Q: The target is the acyl carrier protein of Desulfomonile tiedjei: MDDIESRVVELVAEVLVDVNKENIQLSSKIVEDLGAESLDIYDMIALLEDEFGMEITDEQVEKIQTVQDVADFIRQQKAS

The starting nanobody, numbered sequentially along its chain, is: QVQLVESGGGSVQAGGSLRLSCVASGDTRRSSAMGWFRQAPGKEREGVAALGTKDGSTYYADSVKGRFTVSLDNAKNTVYLQMNSLKPEDTALYYCAAGRVSRRRALEPERYRYWGQGTQVTVSA

Structure prediction before any mutation:
Amino acid sequence: MDDIESRVVELVAEVLVDVNKENIQLSSKIVEDLGAESLDIYDMIALLEDEFGMEITDEQVEKIQTVQDVADFIRQQKAS
Amino acid sequence: QVQLVESGGGSVQAGGSLRLSCVASGDTRRSSAMGWFRQAPGKEREGVAALGTKDGSTYYADSVKGRFTVSLDNAKNTVYLQMNSLKPEDTALYYCAAGRVSRRRALEPERYRYWGQGTQVTVSA
Repeated sequence: MDDIESRVVELVAEVLVDVNKENIQLSSKIVEDLGAESLDIYDMIALLEDEFGMEITDEQVEKIQTVQDVADFIRQQKAS
Repeated sequence: QVQLVESGGGSVQAGGSLRLSCVASGDTRRSSAMGWFRQAPGKEREGVAALGTKDGSTYYADSVKGRFTVSLDNAKNTVYLQMNSLKPEDTALYYCAAGRVSRRRALEPERYRYWGQGTQVTVSA
């Protein structure tokens, strides 16, 4: 895992307190595999925006399904 | 978990003032914002005023700008809403909320995890 991917896993584990960080894989689906609810997703978005200095629209959130998708999105935004 | 308890609601005539208080307890360190929301009968809950707990930034709905002031006493974990020049359309159940919320979304009620039970404000013509 690169630095962005590792940081995303840490942030996911911080919000989803019942999920063991060791069980989070890049392929993990945030809702279906990790059990995130809507408020957890919004909590995660706030953390990501603060951590990476970006804005994430509701439309962009709809395209994110896995932990890898979050990391890819952040990487894409930082390359702009 | 965070518990929020509002107080200070009441009845007042138009043009009057009220000050709401919200005492926060529990693990407030994970929250980045506190705000005031209101719901009139038959309407959706709407953001009124909010405050970033780390930087002190404030946010107001257009309908209350210049009339309402949100503030925080960190020592008491208490958020205040000073409401001046009250209008009958300000009549609502007022809720305090806390959560980890981006500045851009500070007045969006669906972003807040913790809620008080509300305090009624009634403004007579």

A: Every structure and outcome here is a computed prediction, with no experiment to confirm it.

Q: The first trial is S32→Y, at a CDR1 serine with no steady target contact. How would it change the interaction?

A: It is predicted to weaken it greatly. No reliable bound arrangement emerges, so there are no contacts to explain why. The ring may simply be too bulky here.

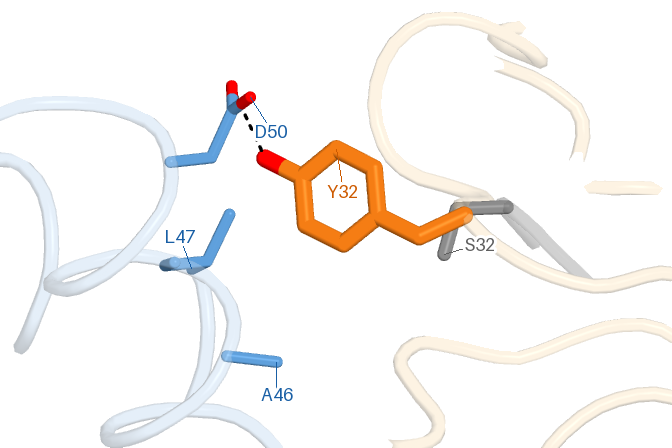
S32→Y, with the old side chain in gray, the new one in orange, and target residues A46, L47 and D50 in blue. Each close-up shows one of several predicted models, with close polar atoms joined by dashes; the text goes by what most predictions agree on, which may be fewer bonds.

Q: In CDR3, R100 forms salt bridges with the target's E14 and D43 and lies against D43 and L47. How does R100→F change binding?

A: It severely erodes predicted binding, and the nanobody cannot be placed with confidence. Phenylalanine presumably offers too little to make up for the salt bridges it cannot form.

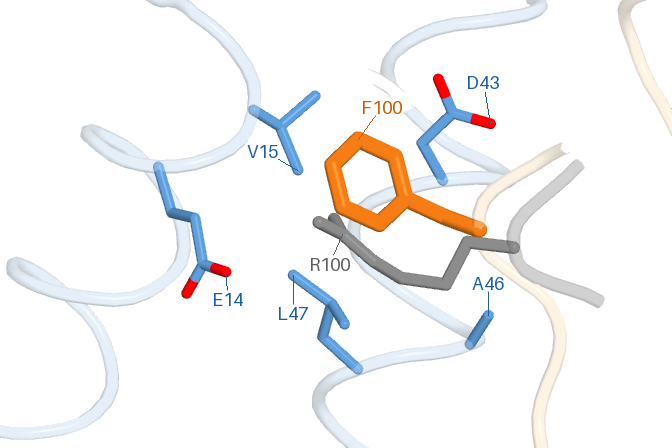
R100→F, with target residues E14, V15, D43, A46 and L47.

Q: S102, in CDR3, hydrogen-bonds to the target's E49. Is S102→R a help, a hindrance or neither?

A: A hindrance, by the prediction. The arginine touches the target's I45, A46 and E49, pairs with E49 and D58, and hydrogen-bonds to the I56 backbone. However, while the binder's R100 gains contact with A46, its R111 loses a salt bridge to D58, so the arginines may be competing for a partner.

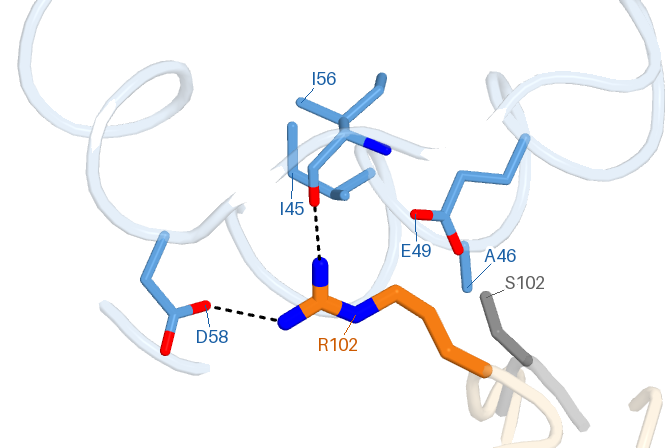
S102→R, with target residues I45, A46, E49, I56 and D58.

Q: R105, in CDR3, makes a salt bridge with the target's D58. Is R105→Y a favourable change?

A: Yes, it is predicted to be favourable, and this design becomes the template, the running best that later trials build on. Y105 hydrogen-bonds to D58, and the binder's R30 gains a salt bridge with the target's E14. Tyrosine may suit this spot because it still engages the acid while easing the crowding of positive charge in CDR3.

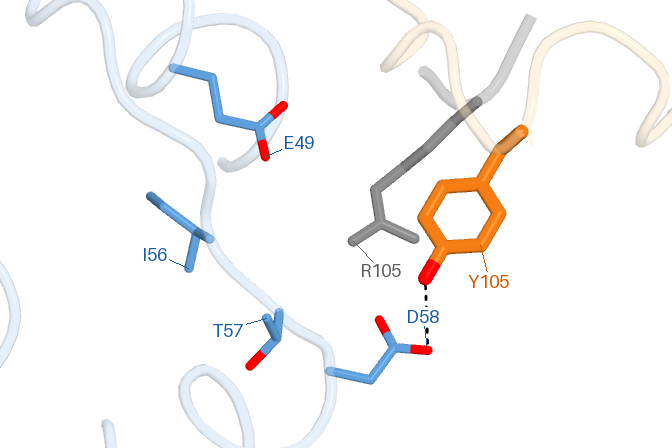
R105→Y, with target residues E49, I56, T57 and D58.

Q: S102 still hydrogen-bonds to the target's E49. If S102→R were the only difference from this new template, would binding remain the same?

A: No, it is expected to decrease. Arginine makes the same contacts as before, this time with nothing lost elsewhere, so competition for D58 cannot be the whole explanation. Perhaps fitting a long, charged side chain here costs more than its contacts return.

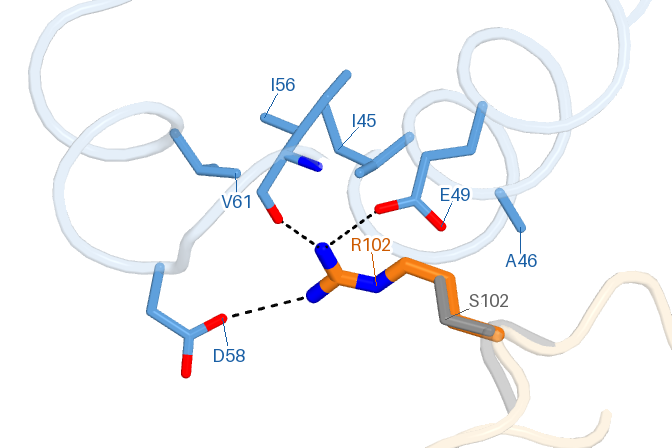
S102→R, with target residues I45, A46, E49, I56, D58 and V61.

Q: The template's R111, in CDR3, rests against the target's Y42. Does R111→M push affinity up or down?

A: Down, in the prediction. Methionine still meets Y42, as the binder's Y105 now does, but the binder's R104 leaves the target's E55 for a salt bridge with D58. Arginine's flat, charged tip may suit the aromatic ring better, or help keep the loop arranged.

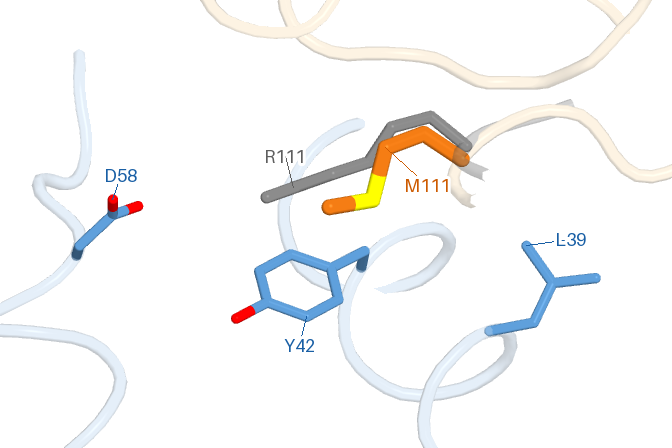
R111→M, with target residues L39, Y42 and D58.

Q: E108, in CDR3, has no lasting contact with the target. How would E108→V change the interaction?

A: It likely wouldn't change it: the two are predicted to bind about equally, and the template keeps E108. Valine makes no lasting contact either. Removing a negative charge here seems to bring no benefit, even against an acidic target.

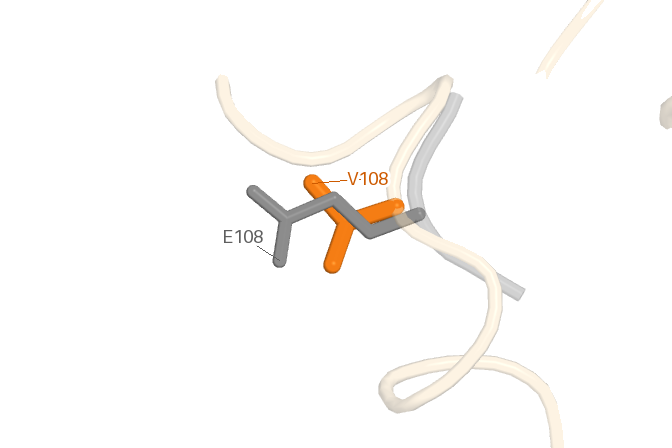
E108→V, with no target residue near enough to be drawn.

Q: S31, in CDR1, also lacks a steady partner on the target. How does S31→Y change binding?

A: It boosts predicted binding, so Y31 joins Y105 in the template. The contacts don't explain the gain: tyrosine finds no steady partner, and the binder's R30 loses its salt bridge with the target's E14. An effect on the shape of CDR1 is one possibility.

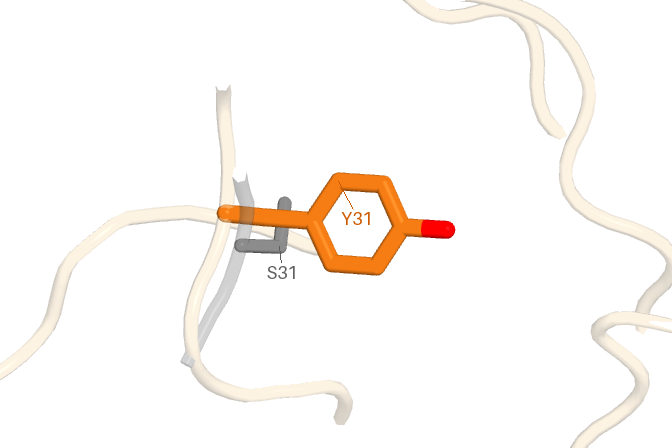
S31→Y, with no target residue within drawing range.

Q: The template's R100 still pairs with the target's E14 and D43 and leans on D43 and L47. What is the verdict on R100→N: help, hindrance or neither?

A: A large predicted hindrance. Asparagine stays against D43 and L47, but the salt bridges are gone. It is probably too short to reach E14, and it adds nothing in exchange.

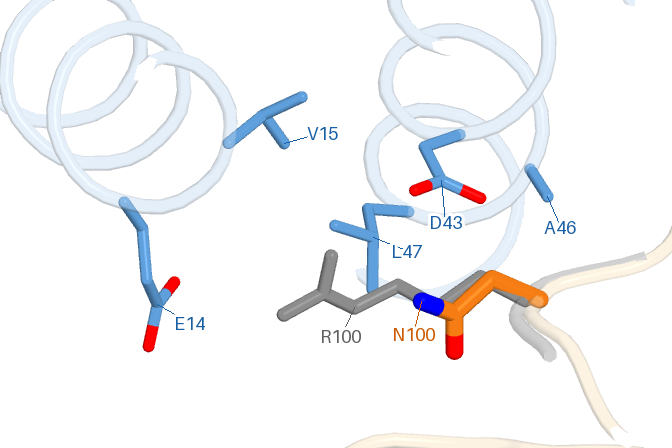
R100→N, with target residues E14, V15, D43, A46 and L47.

Q: R30, in CDR1, hydrogen-bonds to the backbone of the target's E14. Is R30→W a favourable substitution?

A: No, it is computed to be highly unfavourable. Tryptophan lies against E14, but the hydrogen bond disappears. This suggests that a flexible, positive hydrogen-bond donor suits this acidic spot better than a broad ring does.

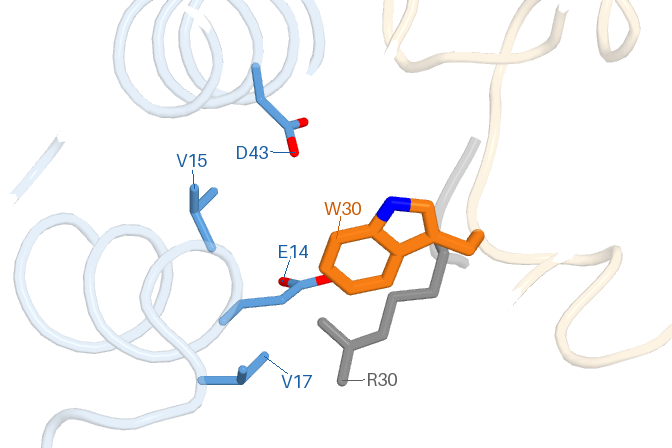
R30→W, with target residues E14, V15, V17 and D43.

Q: If R111→G, at the arginine resting on the target's Y42, were the only difference from the template, would binding remain the same?

A: No, predicted binding falls steeply. Glycine only grazes the target's L39 and Y42. The binder's Y105 and E110 come against Y42, and its R104 again trades E55 for D58. With no side chain to cover the ring, and a more flexible backbone, the loop probably settles less well.

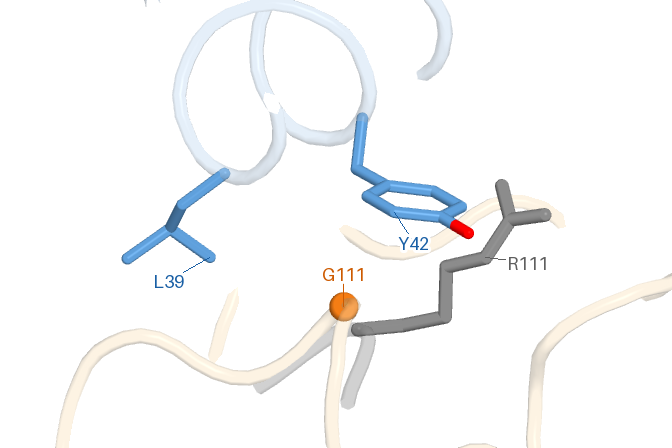
R111→G, with target residues L39 and Y42.

Q: In the template's CDR3, R104 forms salt bridges with the target's E49 and E55, lies along E55 and hydrogen-bonds to the I56 backbone. Does R104→Y move affinity up or down?

A: Far down, as modelled. Tyrosine keeps only the packing against E55. Arginine can offer a charge and several hydrogen bonds at once, which a neutral ring with a single hydroxyl apparently cannot replace here.

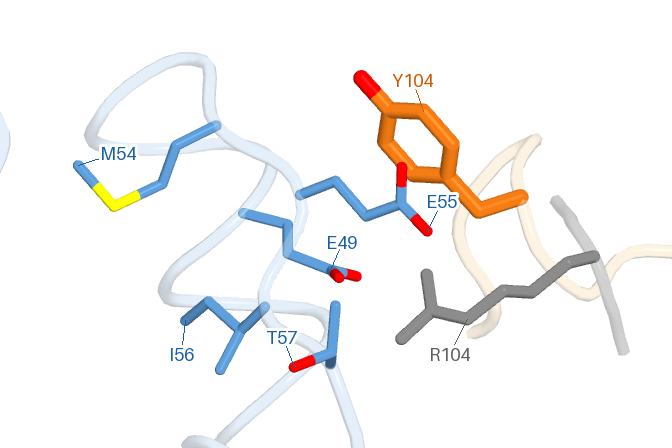
R104→Y, with target residues E49, M54, E55, I56 and T57.

Q: R113, in CDR3, sits against the target's L39 and makes salt bridges with D40 and D43. How would R113→L change the interaction?

A: It is expected to weaken it sharply. The complex has no trustworthy arrangement from which to read contacts. A likely cause is that leucine, although suited to hydrophobic packing, leaves the aspartates without this charged partner.

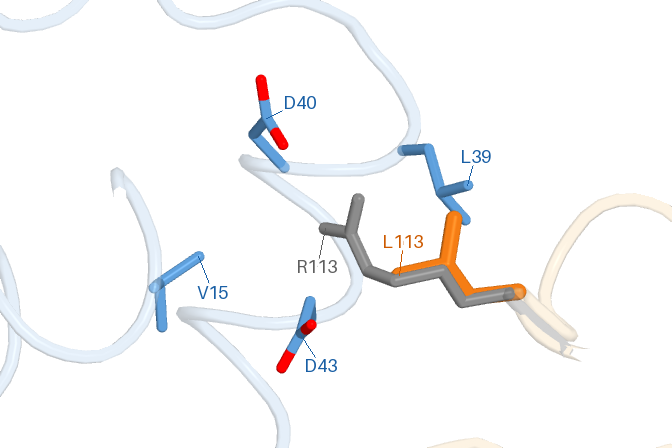
R113→L, laid onto the earlier design's pose, with target residues V15, L39, D40 and D43.

Q: What does R100→V do to binding, given that the arginine engages the target's E14, D43 and L47?

A: It erodes predicted binding badly. Valine touches D43 and L47 but forms no salt bridges, and the binder's Y105 loses its hydrogen bond to the target's D58. A short, branched side chain seems unable to span this site.

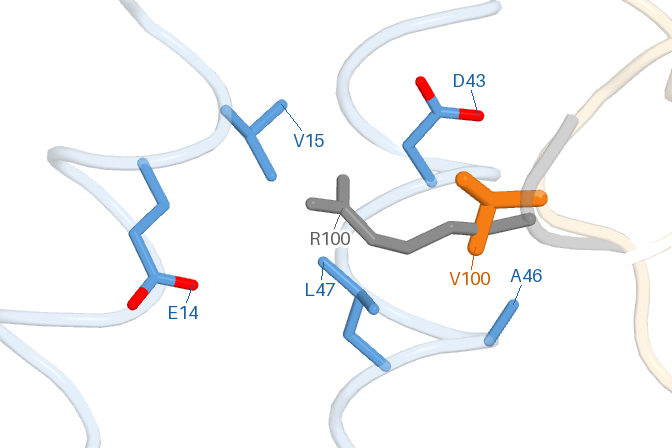
R100→V, with target residues E14, V15, D43, A46 and L47.

Q: Is R100→W, replacing that same partner of E14, D43 and L47, a help, a hindrance or neither?

A: Neither, really. Predicted binding is about the same, and the template keeps R100. Tryptophan spreads across the target's E14, V15, D43 and L47. That broader packing plausibly offsets the lost salt bridges, so charge appears dispensable here if the side chain covers enough surface.

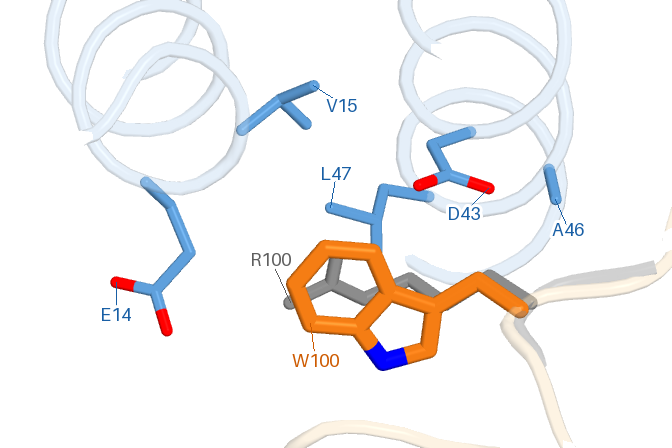
R100→W, with target residues E14, V15, D43, A46 and L47.

Q: Starting again from R100, with its contacts to the target's E14, D43 and L47, is R100→L favourable?

A: No, it is predicted to be unfavourable, though less so than valine or asparagine. Leucine meets D43 and L47 without engaging E14 or V15. It may fill the space better than those smaller residues while lacking both arginine's charge and tryptophan's breadth. Size alone is no guide, since phenylalanine fares worse.

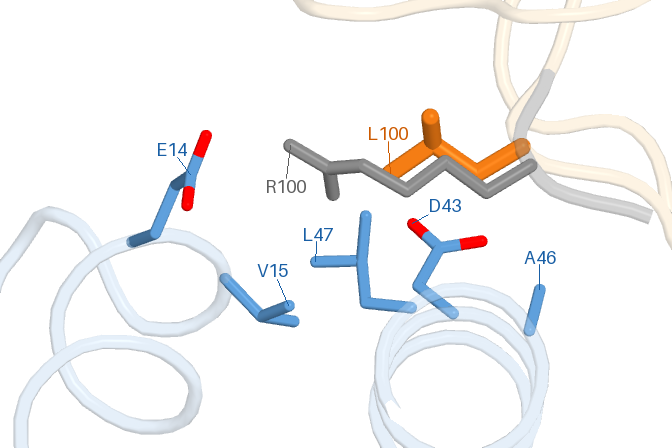
R100→L, with target residues E14, V15, D43, A46 and L47.

Q: R113 touches the target's L39 and pairs with D40 and D43. With R113→K as the only difference from the template, would binding stay the same?

A: No, modelled binding drops a long way. Lysine preserves the salt bridges but loses the contact with L39. Charge alone therefore seems insufficient: arginine's longer reach and flat guanidinium group probably let it pack and pair at once.

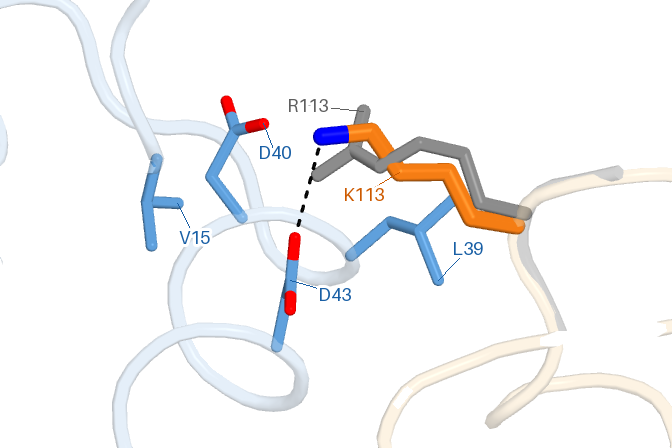
R113→K, with target residues V15, L39, D40 and D43.

Q: Which design is best overall?

A: The one carrying S31→Y and R105→Y, which has a confidently modelled interface and is predicted to bind far better than the start. Its sequence is: QVQLVESGGGSVQAGGSLRLSCVASGDTRRYSAMGWFRQAPGKEREGVAALGTKDGSTYYADSVKGRFTVSLDNAKNTVYLQMNSLKPEDTALYYCAAGRVSRRYALEPERYRYWGQGTQVTVSA

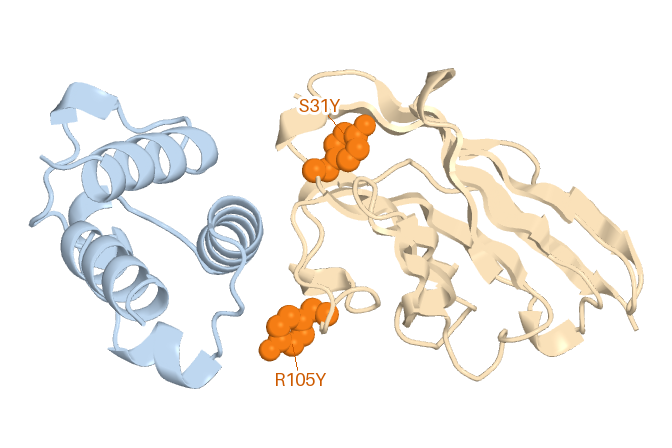
The whole final complex, with the target in pale blue, the binder in pale orange, and the side chains changed by S31→Y and R105→Y as orange spheres.

Q: What does this target want from a binder?

A: The predictions favour arginines that meet its acidic surface while also packing or reaching its backbone. In CDR3, R100 spans the target's E14, D43 and L47; R104 holds E49, E55 and the I56 backbone; R111 covers Y42; and R113 joins L39, D40 and D43. In CDR1, R30 bonds to the target's E14 backbone. Among the replacements tried at these positions, only tryptophan at 100 holds level.

Elsewhere on the binder, the predictions prefer neutral hydrogen-bond donors to arginine: serine at 102 for the target's E49, and tyrosine at 105 for its D58. They also favour tyrosine at 31, for no evident contact reason.

They argue against tyrosine at 32, arginine at 102, the aromatic swaps at 30 and 104, and smaller side chains at 100, 111 or 113, even lysine at 113. Against this acidic target, the placement and shape of a positive side chain appear to matter more than the total charge.